# A minibinder along a strand of aspartate kinase

A valine lies at the center of this site, offering its backbone for hydrogen bonds with an incoming strand. It belongs to the target, aspartate kinase from Clostridia, and the strand belongs to a 77-residue minibinder. Every statement about binding here rests on prediction: structures and outcomes alike are computed, not measured.

Target sequence, possibly a single domain: MTNRPVSNINVTYNVALVTIDKLPNDTRLISEIFNTIAKQNINIDMISQAPPFRGSVNISFSIPSAELVNALSALNEFKKNAKDLRVEVDADNTKLQVYGEGMRNLPGVAARLFTVLAGEGIEIKLVTTSEVDISYLIYEKDVDKAINAIKKEYGLQDS

Starting binder: MTLNLVIEMGDFRFWREFDEDDEEDYSNALVIVVTILLKAKAGEATIEEVRKEISKFSPSLQAQVLEAVERVKKAAQ

This is the structural model for those sequences.
Amino acid sequence: MTNRPVSNINVTYNVALVTIDKLPNDTRLISEIFNTIAKQNINIDMISQAPPFRGSVNISFSIPSAELVNALSALNEFKKNAKDLRVEVDADNTKLQVYGEGMRNLPGVAARLFTVLAGEGIEIKLVTTSEVDISYLIYEKDVDKAINAIKKEYGLQDS
Amino acid sequence: MTLNLVIEMGDFRFWREFDEDDEEDYSNALVIVVTILLKAKAGEATIEEVRKEISKFSPSLQAQVLEAVERVKKAAQ
Repeated sequence: MTNRPVSNINVTYNVALVTIDKLPNDTRLISEIFNTIAKQNINIDMISQAPPFRGSVNISFSIPSAELVNALSALNEFKKNAKDLRVEVDADNTKLQVYGEGMRNLPGVAARLFTVLAGEGIEIKLVTTSEVDISYLIYEKDVDKAINAIKKEYGLQDS
Repeated sequence: MTLNLVIEMGDFRFWREFDEDDEEDYSNALVIVVTILLKAKAGEATIEEVRKEISKFSPSLQAQVLEAVERVKKAAQ
């Protein structure tokens, strides 16, 4: 009974990616944006914020595609603070979560998974990591290819 | 000042530049167009309903949205 670096793969379909571009590097503003969405009871999942560049930041996050219109409507009301948000939307994605307890103690799992996905020509739109999982946001059409390639690389059986 | 309306769905991309001289409200247009394209993907958008929803847009934006609806419907087959 060993801690495998990859033990199972979880898939979440119908995921939208929202990117808010060129925000001032202002933590209060960023918290107000997330609170605005949270007040609609919208589950924000993957969050990525690049380091500030020339005084501004880009924030990307994922939500269920079914909540996309509600999230955008809530952000639209945010402009009552005299500021239009620069919002980009990518509505048709799937989250692929690769989980394994053994990942904690094995460097290079992320690099190996990137290599596997690149070998299939799969575009990775967002990645988040923890000590025991790596989550990728990819097109739905690529999901079966991704799962099969990862299972082959790590010797996983279909369950 | 210019703002870009960018909506991606799979390998489909809707892109349109707005500036301060445009008559369209950028944030409102984003919500309307996203709603229309999601309905089109689900097979729930009729041309008549779409024309009603975009009737306040400029003629060029209306044409762009109608073309996008057809492309999204075709891709969803």

That valine is target V89. In the binder's first strand, V6 and E8 both pair with its backbone, and E8 also pairs with target A91. They lie against target E88 and D90, respectively. In the binder's first helix, L30, V31, V34 and L38 cover a hydrophobic patch formed by target L68, L72 and V87. At one end, binder Y26 hydrogen-bonds to the backbone of target V87. At the other, binder K41 forms a salt bridge with target D92.

Each trial edits the working design, the best binder up to that point.

## The first strand and the helix beside it

Trial 1. Following G10S and L38V, the complex shows greatly impaired predicted binding. Binder G10 sits in a loop, grazing target D92 and Y139, while L38 rests on target L68. The edited binder cannot be placed reliably. Serine may restrict the loop, or valine may fall short of the patch, but the two effects cannot be separated.

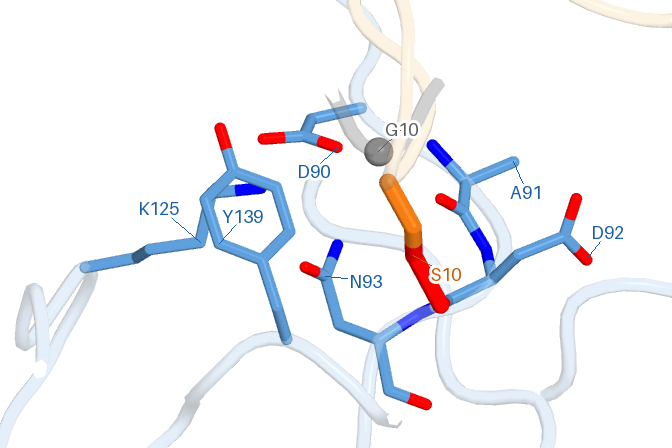
G10S near target D90, D92 and Y139, with the old side chain gray, the new one orange and target residues blue. These views use one predicted model apiece and draw its polar contacts as dashes; the description keeps to bonds found in a majority of the models.

Trial 2. With N4M and N28L, predicted target engagement is sharply reduced relative to the working design. Both asparagines make only glancing contact, strand residue N4 with target V87 and helix residue N28 with target N76. With both made hydrophobic, no dependable pose emerges. Such light contacts do not explain so large a loss.

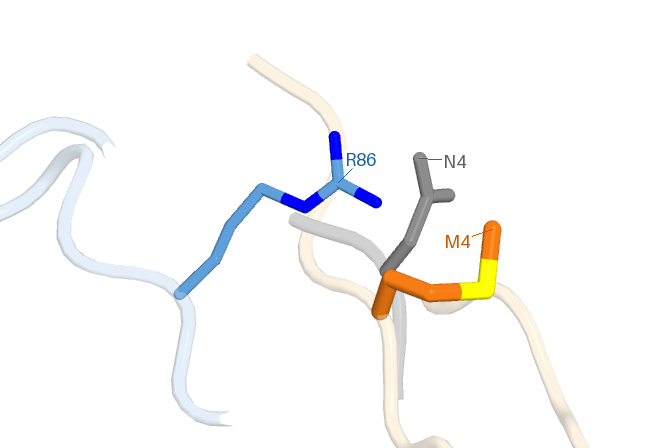
N4M beside target R86.

Trial 3. Combining V6Y and G10V is predicted to impair binding severely. Binder V6 pairs with target V89 and lies against target E88, and after the edits the binder's position is uncertain. A large ring may crowd the paired strands, while valine may resist a loop shape that glycine allows.

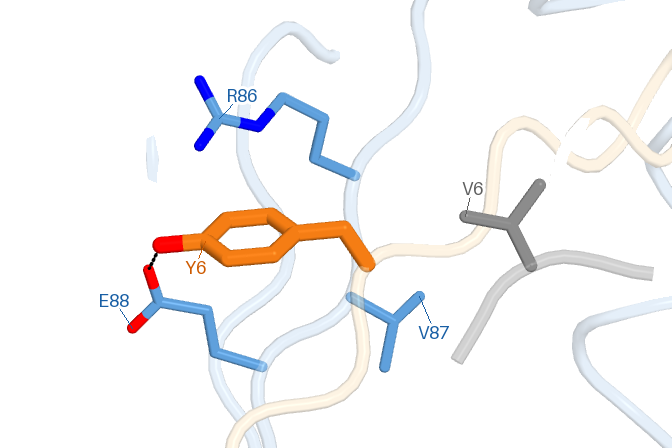
V6Y near target R86, V87 and E88, with the old binder laid onto the new pose.

Trial 4. Where V6Y and M9Y are made, predicted affinity falls steeply. Binder M9, on the first strand, only brushes target D90, A91 and D92, and the new model is too uncertain to assign contacts. Two poor results now share V6Y, which casts suspicion on it without isolating it.

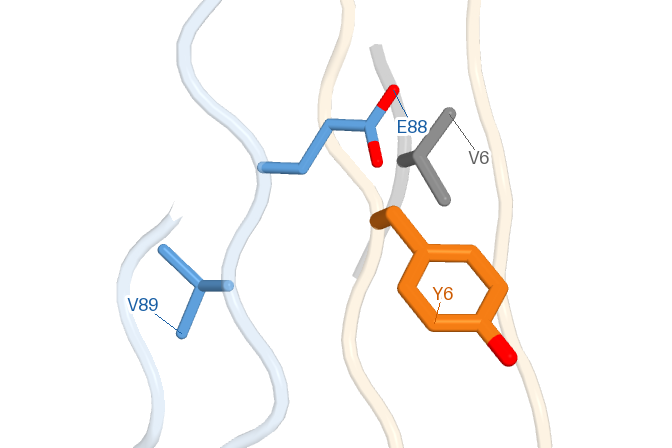
V6Y beside target E88 and V89.

Trial 5. When M9S and L38V are modeled, the complex is strongly destabilized. Both edits shorten hydrophobic side chains, one near target A91 and the other on target L68, and no trustworthy arrangement remains. Lost nonpolar surface is a plausible cause, though either edit could be responsible.

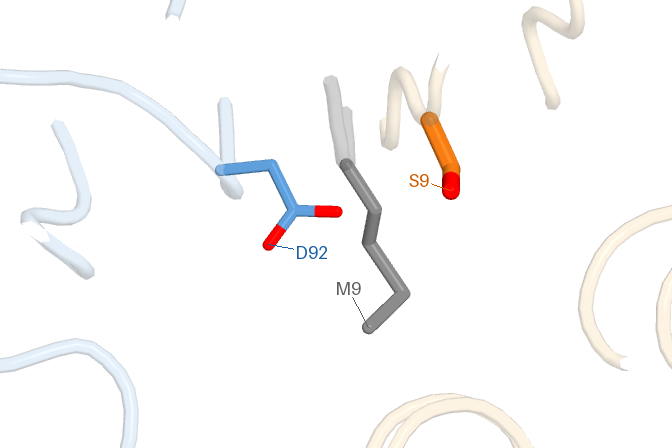
M9S near target D92, with the old binder laid onto the new pose.

Trial 6. Once L30V is made, the binder is expected to grip the target more loosely than the working design does. Binder L30 spans target L72, on a helix, and target V87, on the strand. The valine variant has no well-defined placement, suggesting that this position needs a longer reach. The starting binder remains the working design.

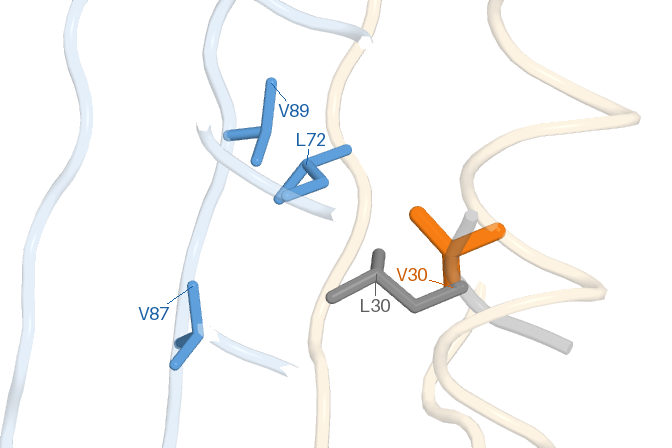
L30V among target L72, V87 and V89.

## The paired strands and their flanks

Trial 7. Following E8K, the complex shows improved predicted binding. Binder E8 holds a negative charge close to target D90. Lysine still lies against that aspartate and keeps the backbone bonds to target V89 and A91, so relief of charge repulsion is the likely benefit. On the binder's second strand, R13 also gains a hydrogen bond to target Y139. E8K enters the working design.

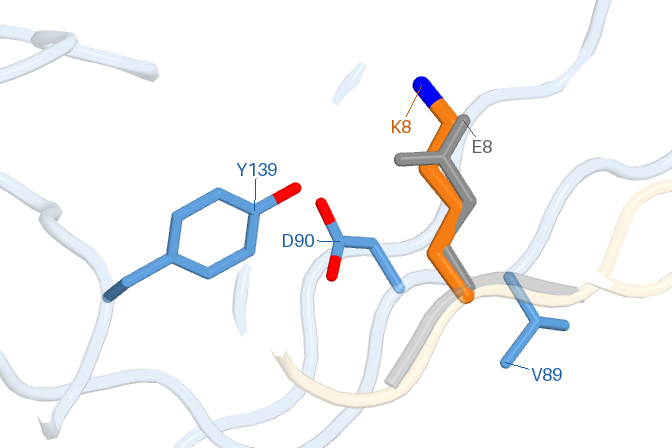
E8K beside target V89, D90 and Y139.

Trial 8. With N4W and L30M, predicted engagement is comparable to that of the working design. Binder W4 rests on target R86 and pairs with the backbone of target L85 and V87, while binder T2 extends the pairing to target K83. However, M30 keeps target V87 but loses L72, and binder Y26 gives up its bond to target V87. Gains and losses may cancel. Neither edit is carried forward.

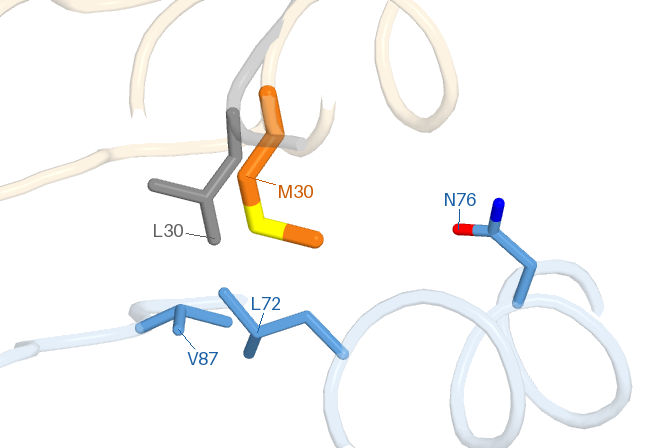
L30M among target L72, N76 and V87.

Trial 9. Together, I7L and K8L are predicted to impair binding greatly. Binder I7 scarcely meets target V89, whereas K8 is part of the strand pairing, and the edited binder finds no reliable seat. Leucine removes the positive charge beside target D90 and favors strands less than isoleucine does. Either change could matter.

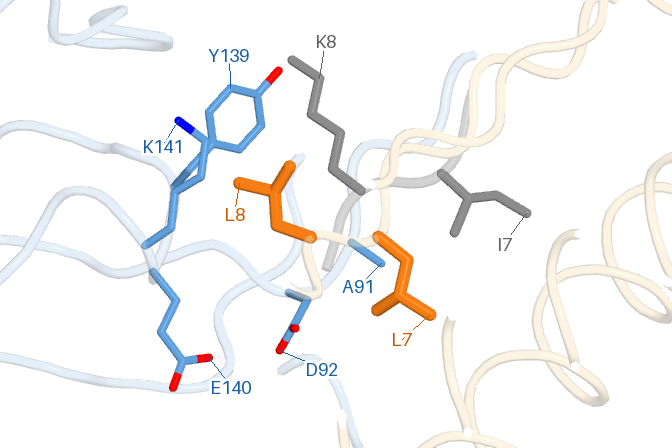
K8L and I7L near target A91, D92 and Y139, with the old binder laid onto the new pose.

Trial 10. Where G10L and Y26I are made, computed affinity drops far below that of the working design. Beforehand, binder Y26 leans on target D84 and bonds to the backbone of target V87, while G10 skims target A91, D92 and Y139. The new contacts are uncertain. Isoleucine lacks tyrosine's reach and hydroxyl, and leucine may strain the loop.

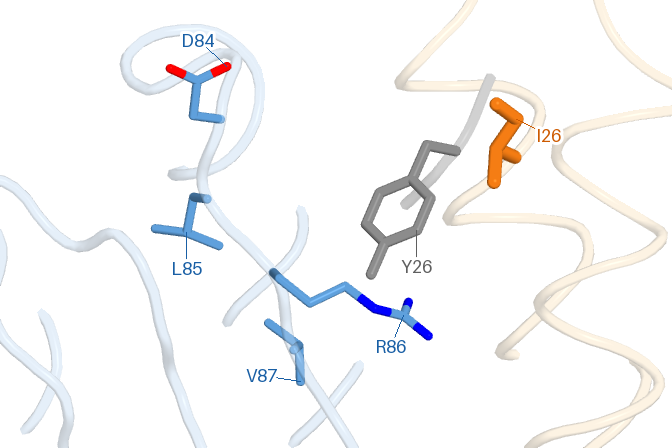
Y26I beside target D84, L85, R86 and V87.

Trial 11. When V6N and K8L are modeled, the complex is destabilized. Both positions keep their backbone pairing, and N6 adds a hydrogen bond to target E88. Elsewhere, binder R13 loses its bond to target Y139, and binder Y26 its bond to target V87. The added bond apparently cannot offset these losses and the missing charge near target D90.

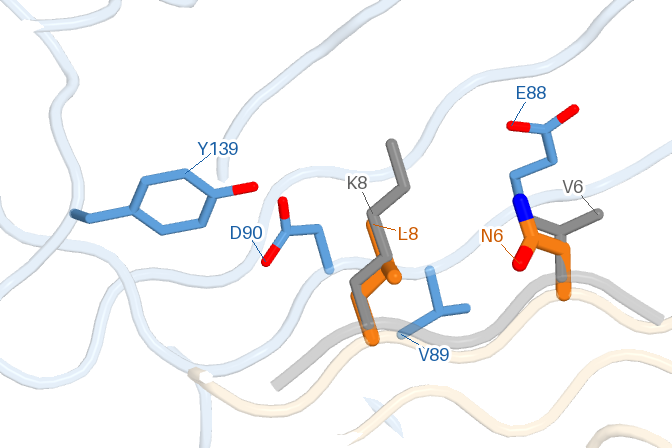
K8L and V6N across from target E88, V89, D90 and Y139.

## The helix face and the loops

Trial 12. Once Y26M and T35I are made, the binder is expected to hold the target far more loosely. Both edits lie in the first helix, where T35 only grazes target V69. Methionine cannot reproduce tyrosine's hydrogen bond to target V87, which may contribute, but without a credible pose the cause stays open.

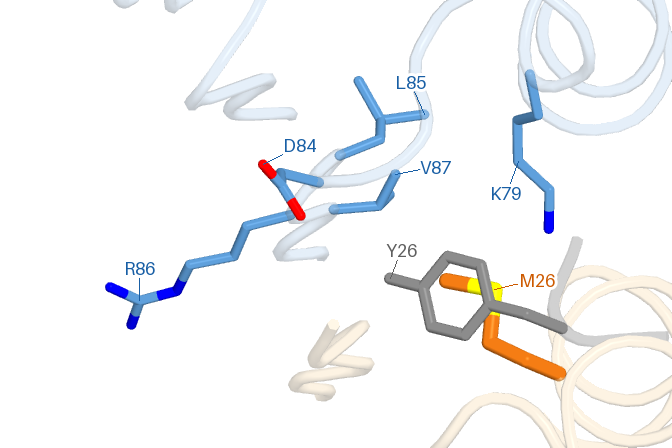
Y26M near target K79, D84 and V87.

Trial 13. Following R13T and L38W, the complex shows much weaker predicted binding. In the working design, L38 lightly touches target L68, V69 and A91. Tryptophan settles against target S65, and binder T35 gains contact with target V69, but T13 loses arginine's bond to target Y139. That loss, or the ring's bulk, may outweigh the new packing.

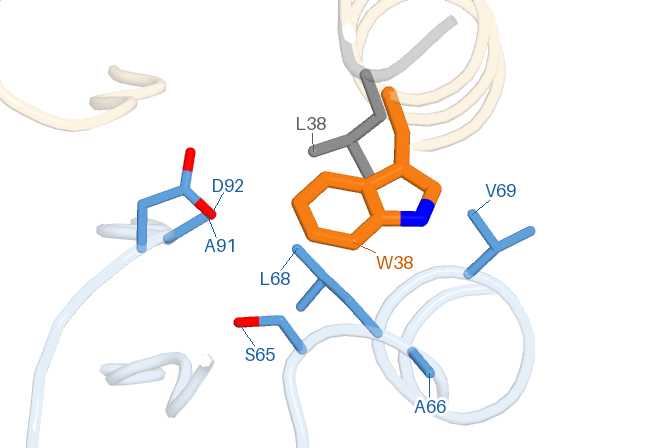
L38W among target S65, L68, V69 and A91.

Trial 14. With D11H and L38M, predicted engagement improves on the working design. Binder loop residue D11 hardly reaches target K141, whereas histidine lies against it and forms a hydrogen bond. M38 makes light contact with target S65, L68 and A91. The histidine contact is the more visible change, but flexible methionine may also fit the patch's edge better. Both edits are carried forward.

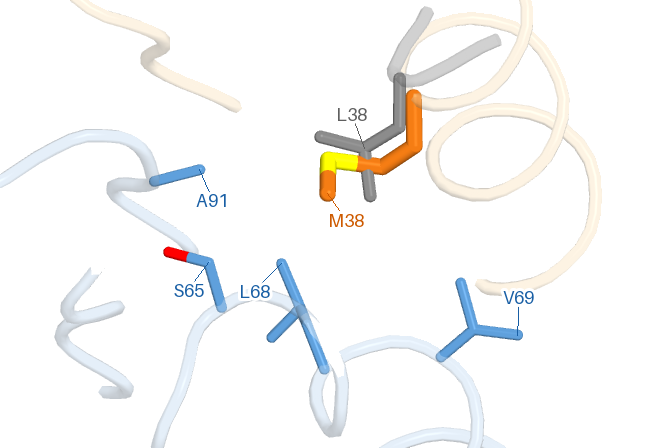
L38M among target S65, L68, V69 and A91.

Trial 15. Combining H11D and F57L is predicted to improve binding. Restoring aspartate gives up the bond to target K141, and binder loop position 57 has no lasting target contact before or after. The pose shifts, however: binder T2 now pairs with target K83 and L85 and hydrogen-bonds to target D84. Binder Y26 and L30 release target V87, and binder L3 leaves target R86. The longer pairing may explain the gain, though local contacts do not show how either edit produces it. Both edits are kept.

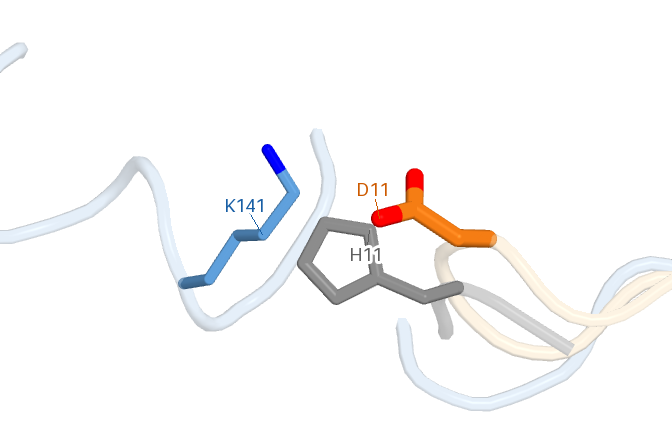
H11D beside target K141.

## The ends of the first strand

Trial 16. Where M9N is made, predicted affinity falls sharply. Binder M9 rests on target A91 in the working design. Asparagine instead meets target Y139 and K141, with the binder in a different pose. This lone edit suggests that methionine's long, nonpolar side chain helps hold the strand in position.

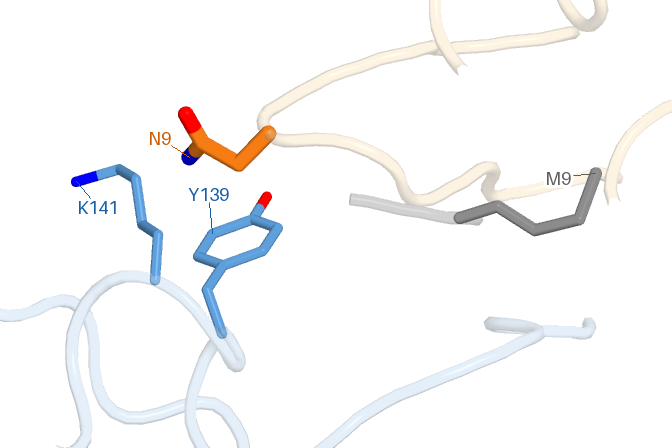
M9N near target Y139 and K141, with the old binder laid onto the new pose.

Trial 17. When N4H and V31E are modeled, the complex is greatly destabilized. H4 keeps the backbone pairing and the contact with target R86, but binder positions 2 and 4 both lose their hydrogen bonds to target D84. E31 bonds to target S73, where valine rested, and lies against target V69. Binder M9 also loses target A91. The lost bonds, or a charge beside a nonpolar surface, could account for the drop. Neither edit is kept.

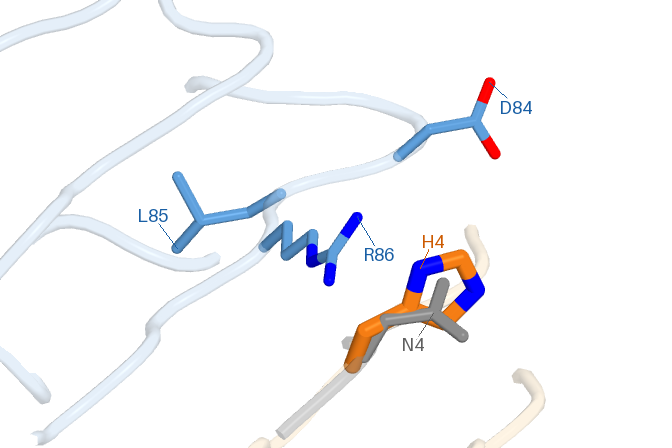
N4H beside target D84, L85 and R86.

## The whole interface

The best design comes from trial 15: MTLNLVIKMGDFRFWREFDEDDEEDYSNALVIVVTILMKAKAGEATIEEVRKEISKLSPSLQAQVLEAVERVKKAAQ

It carries E8K, L38M and F57L, with position 11 back to aspartate. Its interface is modeled with confidence, and its predicted binding is far better than that of the starting binder.

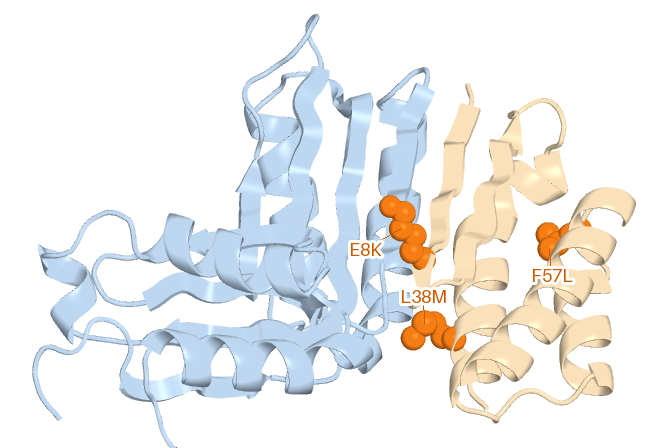
The final complex, with the target pale blue, the binder pale orange and side chains that differ from the start as orange spheres.

The predictions favor a binder strand paired along target K83 to A91, through the backbones of binder positions 2, 4, 6 and 8. Small polar side chains at T2 and N4 bond to target D84, compact V6 lies against target E88, and nonpolar M9 covers target A91. The clearest preference is for lysine over glutamate at position 8, where it sits by target D90 and, in the final model, forms a salt bridge with target E88.

On the binder's helix, the models favor hydrophobic side chains at 30, 34 and 38 over target L68 and L72, with enough length at 30. Binder Y26 lies against target K79 and K80 at one end, and K41 pairs its charge with target D92 at the other.

The predictions argue against an acid at binder position 8, asparagine at 9 and valine at 30. Replacing G10 or Y26, or introducing tyrosine at 6, leucine at 8, glutamate at 31, or valine or tryptophan at 38, also accompanies losses, though only in combined edits. Overall, they favor extended strand pairing, complementary charge and well-fitted nonpolar contact, and an added hydrogen bond alone is no assurance of a better design.